User: The target is a methyltransferase from Actinomycetes, or possibly one domain of it: MTDGWSWEYDPDERHVVAGLPGEAVIEVERLAGQLAILGRDALDAGRGRLEGGGLRTLDLFGGRGFLTFLVIERLERVFVVRVVWYG

The starting binder is a nanobody: EVQLVESGGGLVQPGRSLTLSCAASGFTVSKYSMTWYRQAPGKQRELVAFIYKSRAKYADSVKGRFTISRDNAKNSIYLQMNSLRPEDTALYYCAAFNLYSSGGGEAYQYWGQGTQVTVSS

Computed backbone of the complex, before any changes:
């Protein structure tokens, strides 16, 4: 499916999504999967600085929260670093 | 107003073929990552096929049997499903994702209502 690209929580699932409602976690993981499927095109996904890497942000459910992610092309990996849920 | 309208579902015997269609209005499919998902009763929605630019990708369970395609003139995507099996039975959804932004974009996603595919003897 992802042609060698994968995604993961950084540092781990517990630190990033513990205590969030199930619907939020499901959507985070769906978007992370979409980012991994994009592969190197994920470098341009979400909000962030256009000139370089660094953390990028996607909204959840049109603004009910957001996730922050990092794309590392040489590792073929997307890291979900932070999730904020307003409800 | 944005719409995604799936069609082409039905009841078929194992080993047969179906073509699903997804017609989009209110946005241009070639500018979005377009995806087919499916959901069987009691299961989570799973990604089936993806197309963006000239790249198509598939879930392992359908690779070699299903083909996603895009017709930009008709603003539509398709899923050709060959060698259907009972485990392909599900509600199939077309979805569009705009995961790209320049200077402040948001994640936008659009979903259709789904079309039922039932594979049984």
């Amino acid at each position: 499916m992802t042609d060698g690209w994968s995604w993961e929580y950084d540092p781990d699932e517990r630190h990033v999504v513990a205590g969030l409602p199930g619907e939020a976690v499901i959507e985070v993981e769906r978007l992370a999967g979409q980012l991994a499927i994009l592969g190197r095109d994920a470098l341009d996904a979400g909000r962030g600085r256009l000139e370089g890497g660094g953390l990028r942000t996607l909204d959840l459910f049109g603004g009910r929260g957001f996730l922050t992610f990092l794309v590392i092309e040489r590792l073929e990996r997307v890291f979900v670093v932070r999730v904020v849920w307003y409800g | 107003e944005v719409q995604l309208v799936e069609s082409g579902g039905g009841l078929v015997q194992p080993g047969r073929s179906l073509t699903l269609s997804c017609a989009a209005s209110g946005f241009t499919v070639s500018k979005y990552s377009m995806t087919w998902y499916r959901q069987a009763p009691g299961k989570q929605r799973e990604l089936v096929a993806f197309i963006y630019k000239s790249r198509a990708k598939y879930a392992d369970s359908v690779k070699g049997r299903f083909t996603i395609s895009r017709d930009n003139a008709k603003n539509s995507i398709y899923l050709q499903m060959n060698s259907l099996r009972p485990e392909d039975t599900a509600l199939y959804y077309c979805a569009a994702f705009n995961l790209y932004s320049s200077g402040g974009g948001e994640a936008y996603q659009y979903w259709g209502q789904g079309t039922q595919v039932t594979v049984s003897s």

Where do they meet?

Reply: The nanobody's CDR loops and framework cover a target helix bearing Arg30, Gln34, Ile37, Leu38 and Asp41. CDR3 also reaches the target's loop around Gly46 and its strand at Leu58 and Asp59. Numbering is sequential along each chain, with no antibody scheme. All structures and binding outcomes here are computed predictions rather than measurements.

User: What do the binder mutations p.Lys53Tyr, p.Tyr100Ser and p.Gln109Glu do in the first round?

Reply: The predicted effect is strongly positive, making this the parent sequence, on which further mutations build. In CDR3, Ser100 gives up tyrosine's packing against target Leu38, while neighbouring Ser101 gains a backbone hydrogen bond with target Asp44. Binder Glu109 forms a salt bridge with target Arg30, though it sits near the target's similarly charged Glu27. Position 53 still only grazes target Asp41. No single mutation can take the credit.

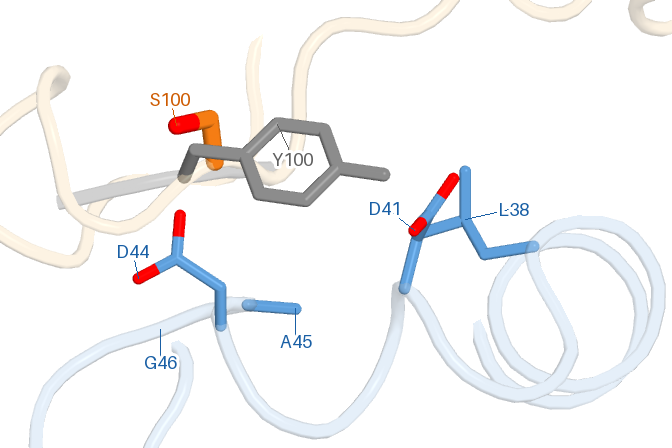
Binder p.Tyr100Ser, with the old side chain gray, the new one orange and target residues, including Leu38 and Asp44, blue. Only one of the repeated predictions is pictured each time, with dashes for its possible hydrogen bonds; the text goes by what most predictions agree on, which may be fewer bonds.

User: What about p.Ala107Pro in CDR3?

Reply: It ranks far worse and is dropped. Binder Ala107 rests against target Leu31 and shares a backbone hydrogen bond with target Asp59. Proline lacks an amide hydrogen and may disrupt that pairing, but the variant cannot be placed reliably.

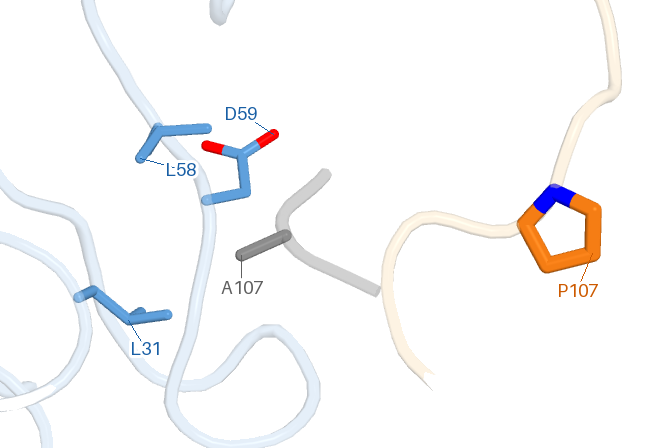
Binder p.Ala107Pro, overlaid on the earlier pose by target Leu31 and Asp59.

User: And p.Ala56Val, p.Lys57Trp and p.Glu109Asn?

Reply: They are predicted to be very harmful. Asparagine cannot keep the salt bridge to target Arg30, and tryptophan adds bulk where lysine meets target Met1. Binder Ala56 has no stable contact to lose. Without a dependable pose, the cause stays open.

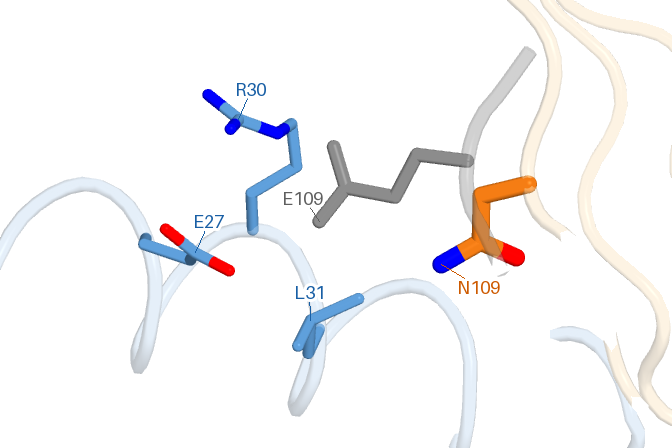
Binder p.Glu109Asn, overlaid on the earlier pose by target Glu27 and Arg30.

User: How does p.Ser100Tyr fare alone?

Reply: It ranks far worse, so serine stays. Binder Ser100 only brushes target Asp44, Ala45 and Gly46. A small residue may let CDR3 settle there in this sequence, although the tyrosine variant's placement is uncertain.

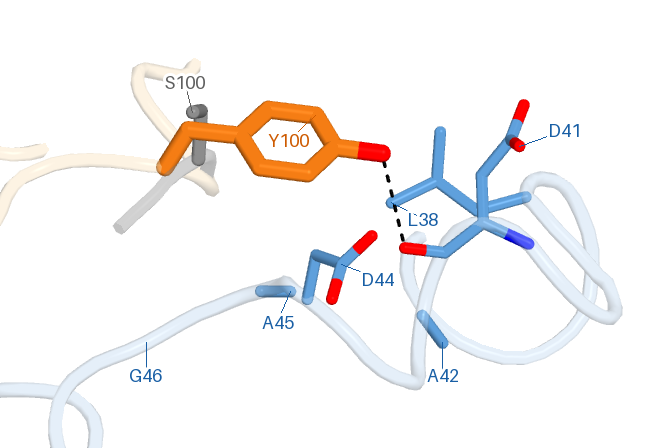
Binder p.Ser100Tyr beside target Leu38, Asp44 and Ala45.

User: What of p.Ser33Ala, p.Tyr52Gly and p.Ala107Pro?

Reply: The predicted effect is strongly negative, and no trustworthy pose emerges. The first two remove hydroxyls that bond to target Gln34 and Asp41, plus a ring lying against target Ile37 and Leu38. The proline, already harmful alone, could suffice to explain it.

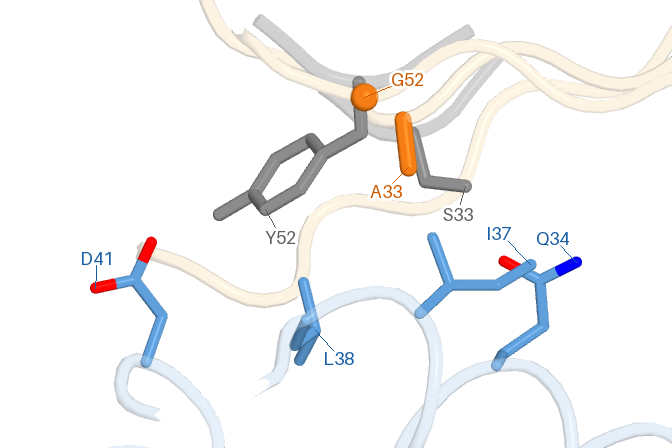
Binder p.Tyr52Gly and p.Ser33Ala, overlaid on the earlier pose by target Gln34 and Asp41.

User: How about p.Arg55Lys, p.Tyr58Lys and p.Glu109Asp?

Reply: Together they rank far worse. Binder Lys55 still bonds to the target backbone, while position 58 loses a faint contact with target Met1. The shorter Asp109 keeps the salt bridge to target Arg30 but no longer reaches target Leu31. Conserving charge at 55 and 109 does not protect this combination.

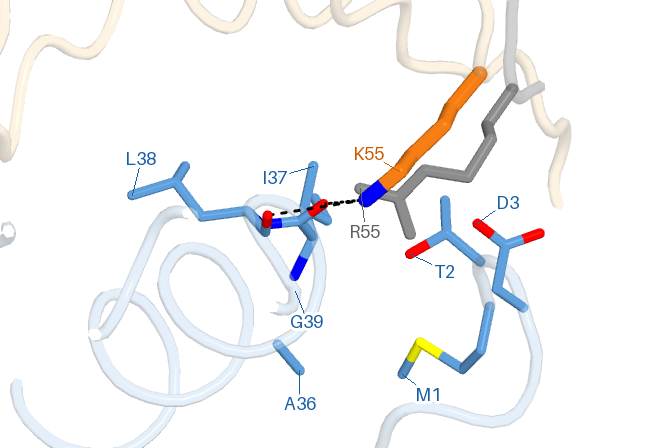
Binder p.Arg55Lys near target Ile37 and Leu38.

User: What happens with p.Tyr53Lys, p.Ser100Tyr and p.Tyr108Val?

Reply: The set is predicted to be beneficial and becomes the parent sequence. Binder Lys53 and Arg55 both gain salt bridges to target Asp41, and Tyr100 leans on target Leu38. Position 108 has no lasting contact before or after. Better charge pairing may offset the previously harmful tyrosine, but the mutations are not separated.

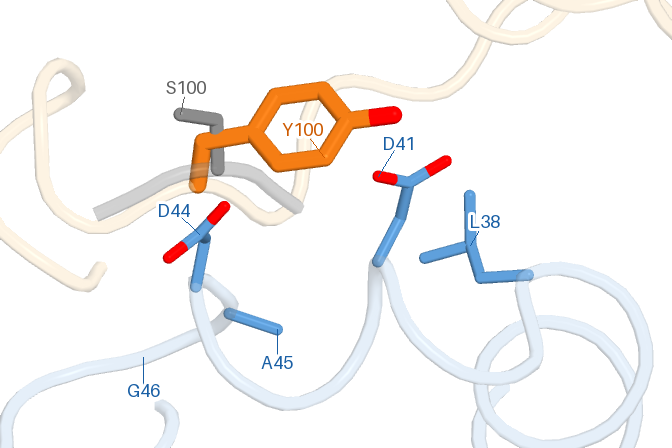
Binder p.Ser100Tyr near target Leu38 and Asp41.

User: And p.Tyr100Ser in this background?

Reply: It ranks better and is carried forward in the parent sequence. Ser100 only skims target Asp44, Ala45 and Gly46, while binder Leu99 takes up packing against target Leu38. Serine now beats tyrosine in two backgrounds, perhaps by leaving its neighbour room.

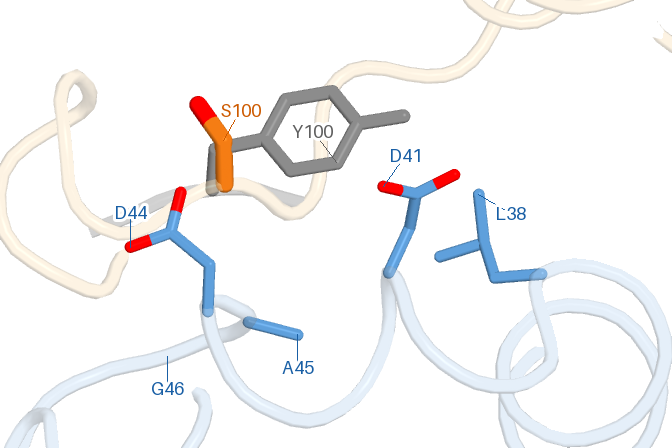
Binder p.Tyr100Ser near target Leu38, Ala45 and Gly46.

User: What do p.Tyr52Leu, p.Lys57Asn and p.Gly105His give?

Reply: They are predicted to be highly deleterious. In the parent sequence, Tyr52 covers target Leu38 and Asp41, Lys57 bonds to the backbone of target Ile37, and Gly105 pairs with that of target Asp59. The variant's pose is too uncertain to show which contacts survive.

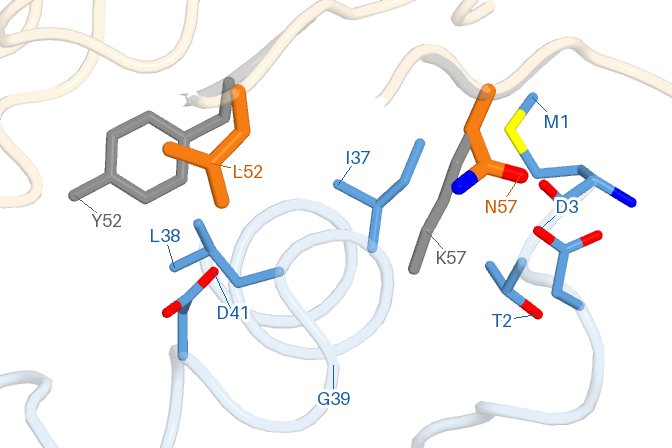
Binder p.Lys57Asn and p.Tyr52Leu, overlaid on the earlier pose by target Ile37 and Leu38.

User: And p.Tyr52Asn, p.Tyr58Met and p.Glu106Lys?

Reply: This variant ranks far worse. Asn52 loses the ring's contact with target Leu38 and Asp41, and binder Lys53 loses its salt bridge. Positions 58 and 106 remain marginal, suggesting that a loosened CDR2 contributes.

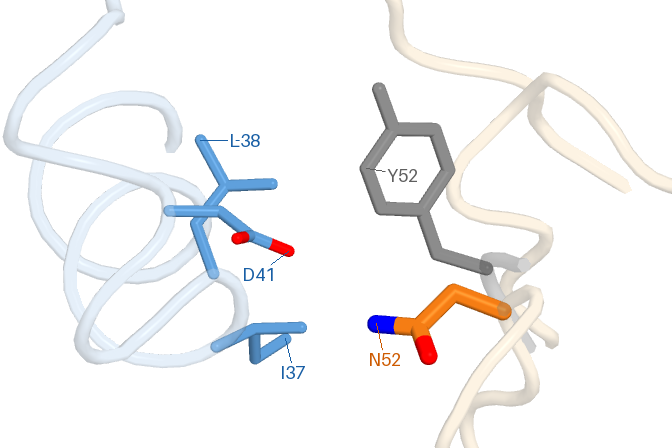
Binder p.Tyr52Asn beside target Ile37, Leu38 and Asp41.

User: What about p.Arg55Asn, p.Leu99Val and p.Gly104Tyr?

Reply: Their predicted effect is strongly negative. Neutral Asn55 forfeits the salt bridge to target Asp41. The shorter Val99 keeps its backbone bond with target Gly46 but trades target Leu35 for Ala45, and Tyr104 finds no steady partner. Lost charge and hydrophobic reach may both matter.

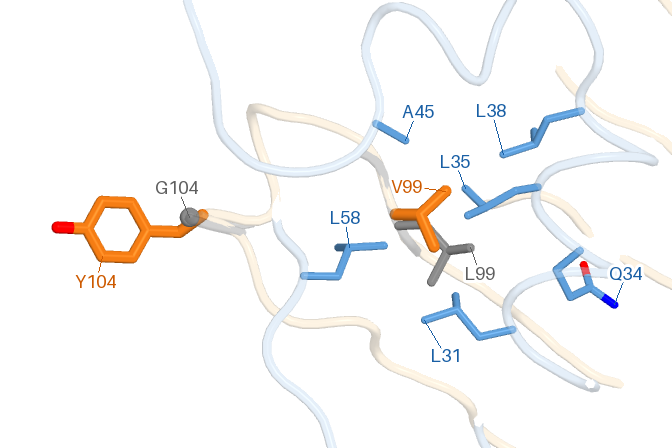
Binder p.Leu99Val and p.Gly104Tyr with target Leu35, Leu38 and Leu58.

User: How does p.Ala107Pro do on the current parent sequence?

Reply: Again it ranks far worse. Proline meets target Gly62 instead of Leu31 and Leu58, and the backbone bond to target Asp59 disappears. Binder Phe97 and Leu99 lose hydrophobic contacts too, so the disturbance appears to spread along CDR3.

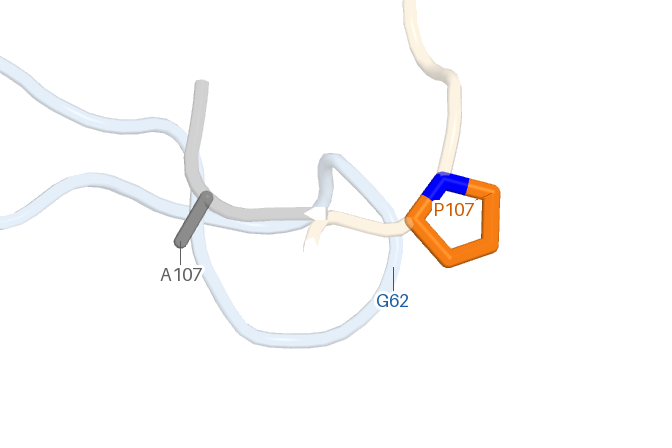
Binder p.Ala107Pro near target Gly62, with the old binder overlaid on the new pose.

User: What if p.Ser33Ala and p.Tyr52Phe accompany p.Ala107Pro?

Reply: That is predicted to be very harmful. Phe52 preserves the ring's contacts with target Leu38 and Asp41, and Ala33 still grazes target Gln34. Binder Pro107 makes no stable contact and is the likeliest cause.

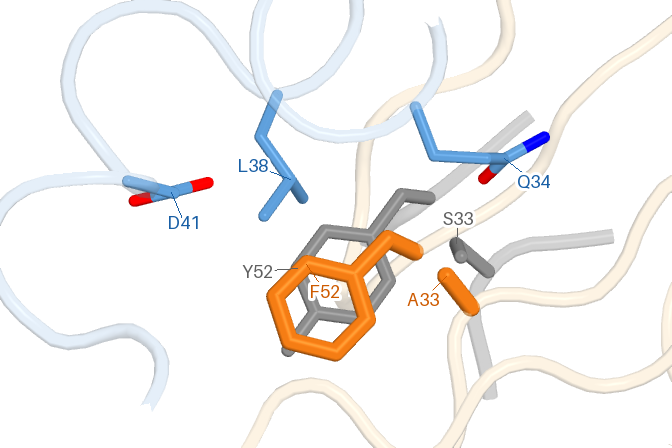
Binder p.Tyr52Phe and p.Ser33Ala beside target Gln34, Leu38 and Asp41.

User: And p.Thr35Asp, p.Phe50Val and p.Ala107Trp?

Reply: They rank far worse, with no reliable placement. They replace the threonine bonded to target Gln34, shrink the side chain covering target Ile37 and Leu38, and put a large ring where alanine fits against target Leu31 and Leu58. Any of these could be responsible.

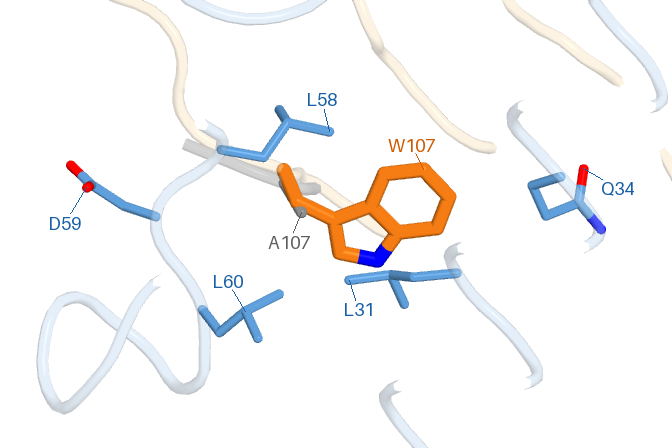
Binder p.Ala107Trp with target Leu31, Leu58 and Asp59.

User: What comes of p.Phe50Tyr, p.Ser100Trp and p.Ala107Val?

Reply: The combination is predicted to be neutral, so the parent sequence stays. Tyr50 keeps the ring's packing and adds a hydrogen bond to target Asp41, while Trp100 lies against target Leu38 and Asp41. Val107 retains alanine's hydrophobic contacts without its backbone bond. Gains may balance losses, and bulk at 100 is evidently tolerable in some settings.

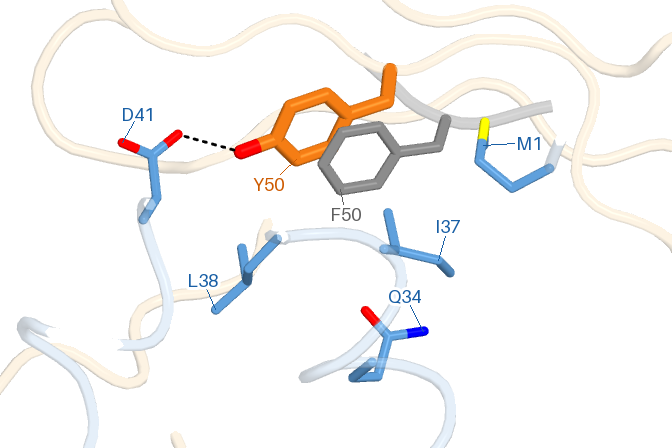
Binder p.Phe50Tyr beside target Ile37, Leu38 and Asp41.

User: How about p.Phe50His, p.Ser101Ile and p.Gly105Tyr?

Reply: The predicted effect is strongly negative. His50 maintains contact with the helix, but Ile101 loses serine's hydrogen bonds to target Asp44. Tyr105 rests against target Arg47 and Asp59 without glycine's backbone bond. The new packing seems a poor substitute for CDR3's polar anchors.

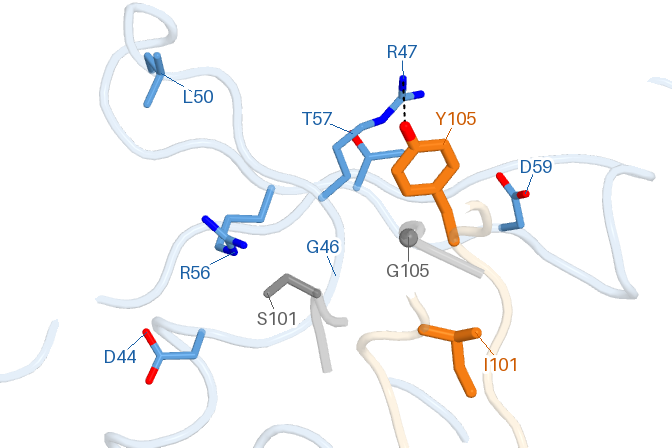
Binder p.Gly105Tyr and p.Ser101Ile near target Asp44, Arg47 and Asp59.

User: What of p.Arg55Asn, p.Leu99Ile and p.Ala107Arg?

Reply: They are predicted to be highly deleterious. Binder Asn55 and Arg107 hold no steady contacts, and Ile99 loses target Leu35 and Leu58. Arginine probably suits alanine's hydrophobic niche poorly. A new salt bridge from binder Lys57 to target Asp3 does not rescue the set.

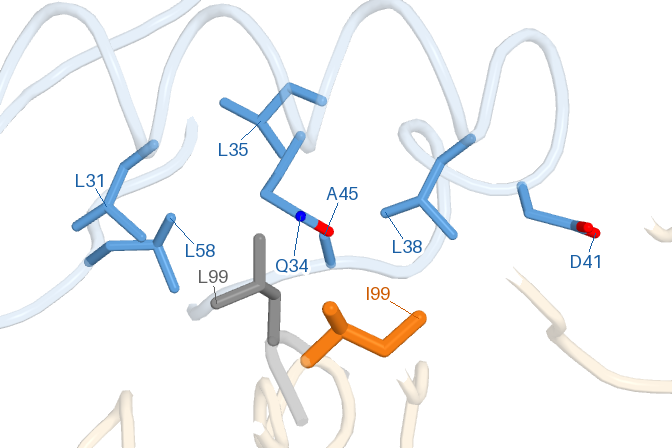
Binder p.Leu99Ile with target Leu35, Leu38 and Leu58.

User: And p.Thr35Ile, p.Tyr58Ala and p.Ala107Leu?

Reply: This round's variant ranks far worse. Ile35 exchanges a hydrogen bond to target Gln34 for contact with target Ile37, and Ala58 leaves target Met1. Leu107 keeps only target Leu58 among alanine's partners. The whole pose shifts, making blame hard to assign.

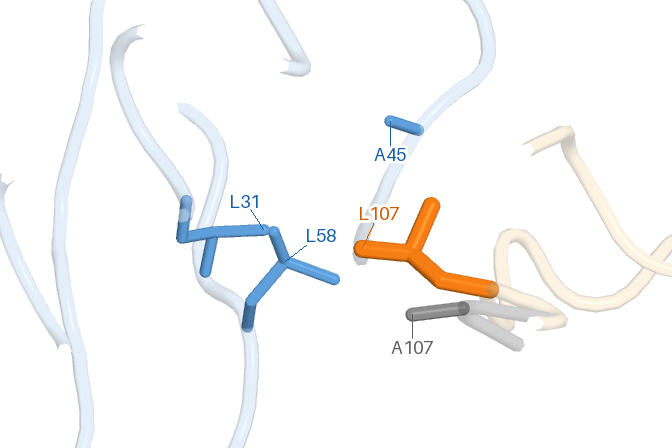
Binder p.Ala107Leu near target Leu31 and Leu58, with the old binder overlaid on the new pose.

User: What do p.Ser100Tyr, p.Ala107Pro and p.Glu109Asp do together?

Reply: They are predicted to be very harmful. The first two each rank worse alone, while the third keeps a negative charge at a position near target Glu27. No pose is dependable enough to explain more.

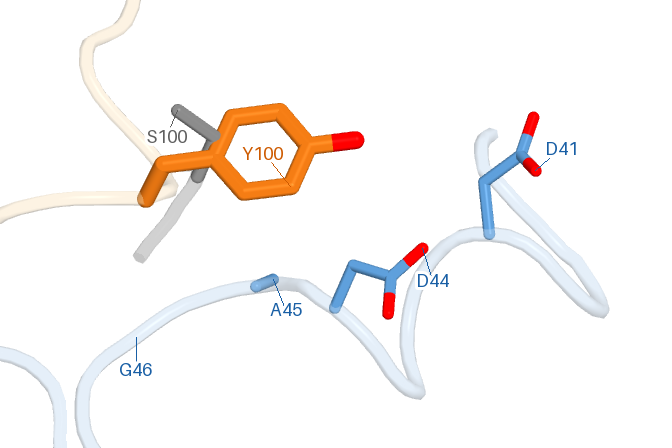
Binder p.Ser100Tyr with target Asp44, Ala45 and Gly46.

User: Which design ranks best overall?

Reply: The parent sequence from round eight: EVQLVESGGGLVQPGRSLTLSCAASGFTVSKYSMTWYRQAPGKQRELVAFIYKSRAKYADSVKGRFTISRDNAKNSIYLQMNSLRPEDTALYYCAAFNLSSSGGGEAVEYWGQGTQVTVSS

It carries p.Tyr100Ser, p.Tyr108Val and p.Gln109Glu, ranks far better than the start, and has a confidently predicted interface.

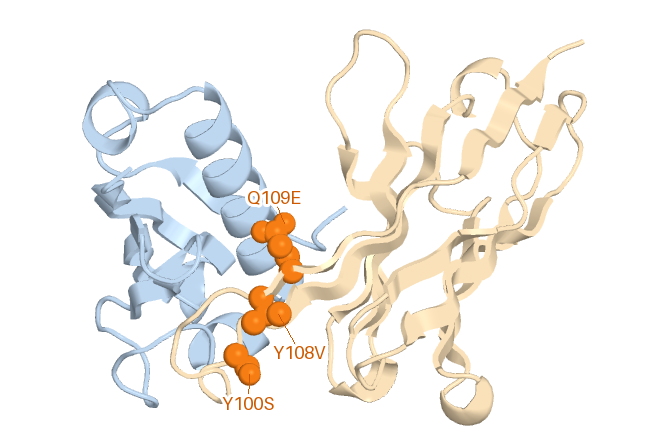
The final complex, with the target pale blue, the binder pale orange and side chains that differ from the start as orange spheres.

User: What does this target want from a binder?

Reply: Along the helix, the predictions favor aromatic residues at binder positions 50 and 52 over target Ile37 and Leu38, positive Lys53 and Arg55 beside target Asp41, and Thr35 hydrogen bonding to target Gln34.

In CDR3, they favor Leu99 reaching the target's leucine cluster, Ser101 bonding to target Asp44, and small Gly105 and Ala107 pairing with the backbone of target Asp59. Binder Glu109 is retained, but its early salt bridge is absent from the final model, leaving its role unclear.

Only serine over tyrosine at 100 and alanine over proline at 107 rest on single mutations; the rest is inferred from combinations. The predictions argue most clearly against proline at 107, and more tentatively against large residues there, removing the CDR2 rings or positive charges, and trading CDR3 hydrogen bonds for bulk.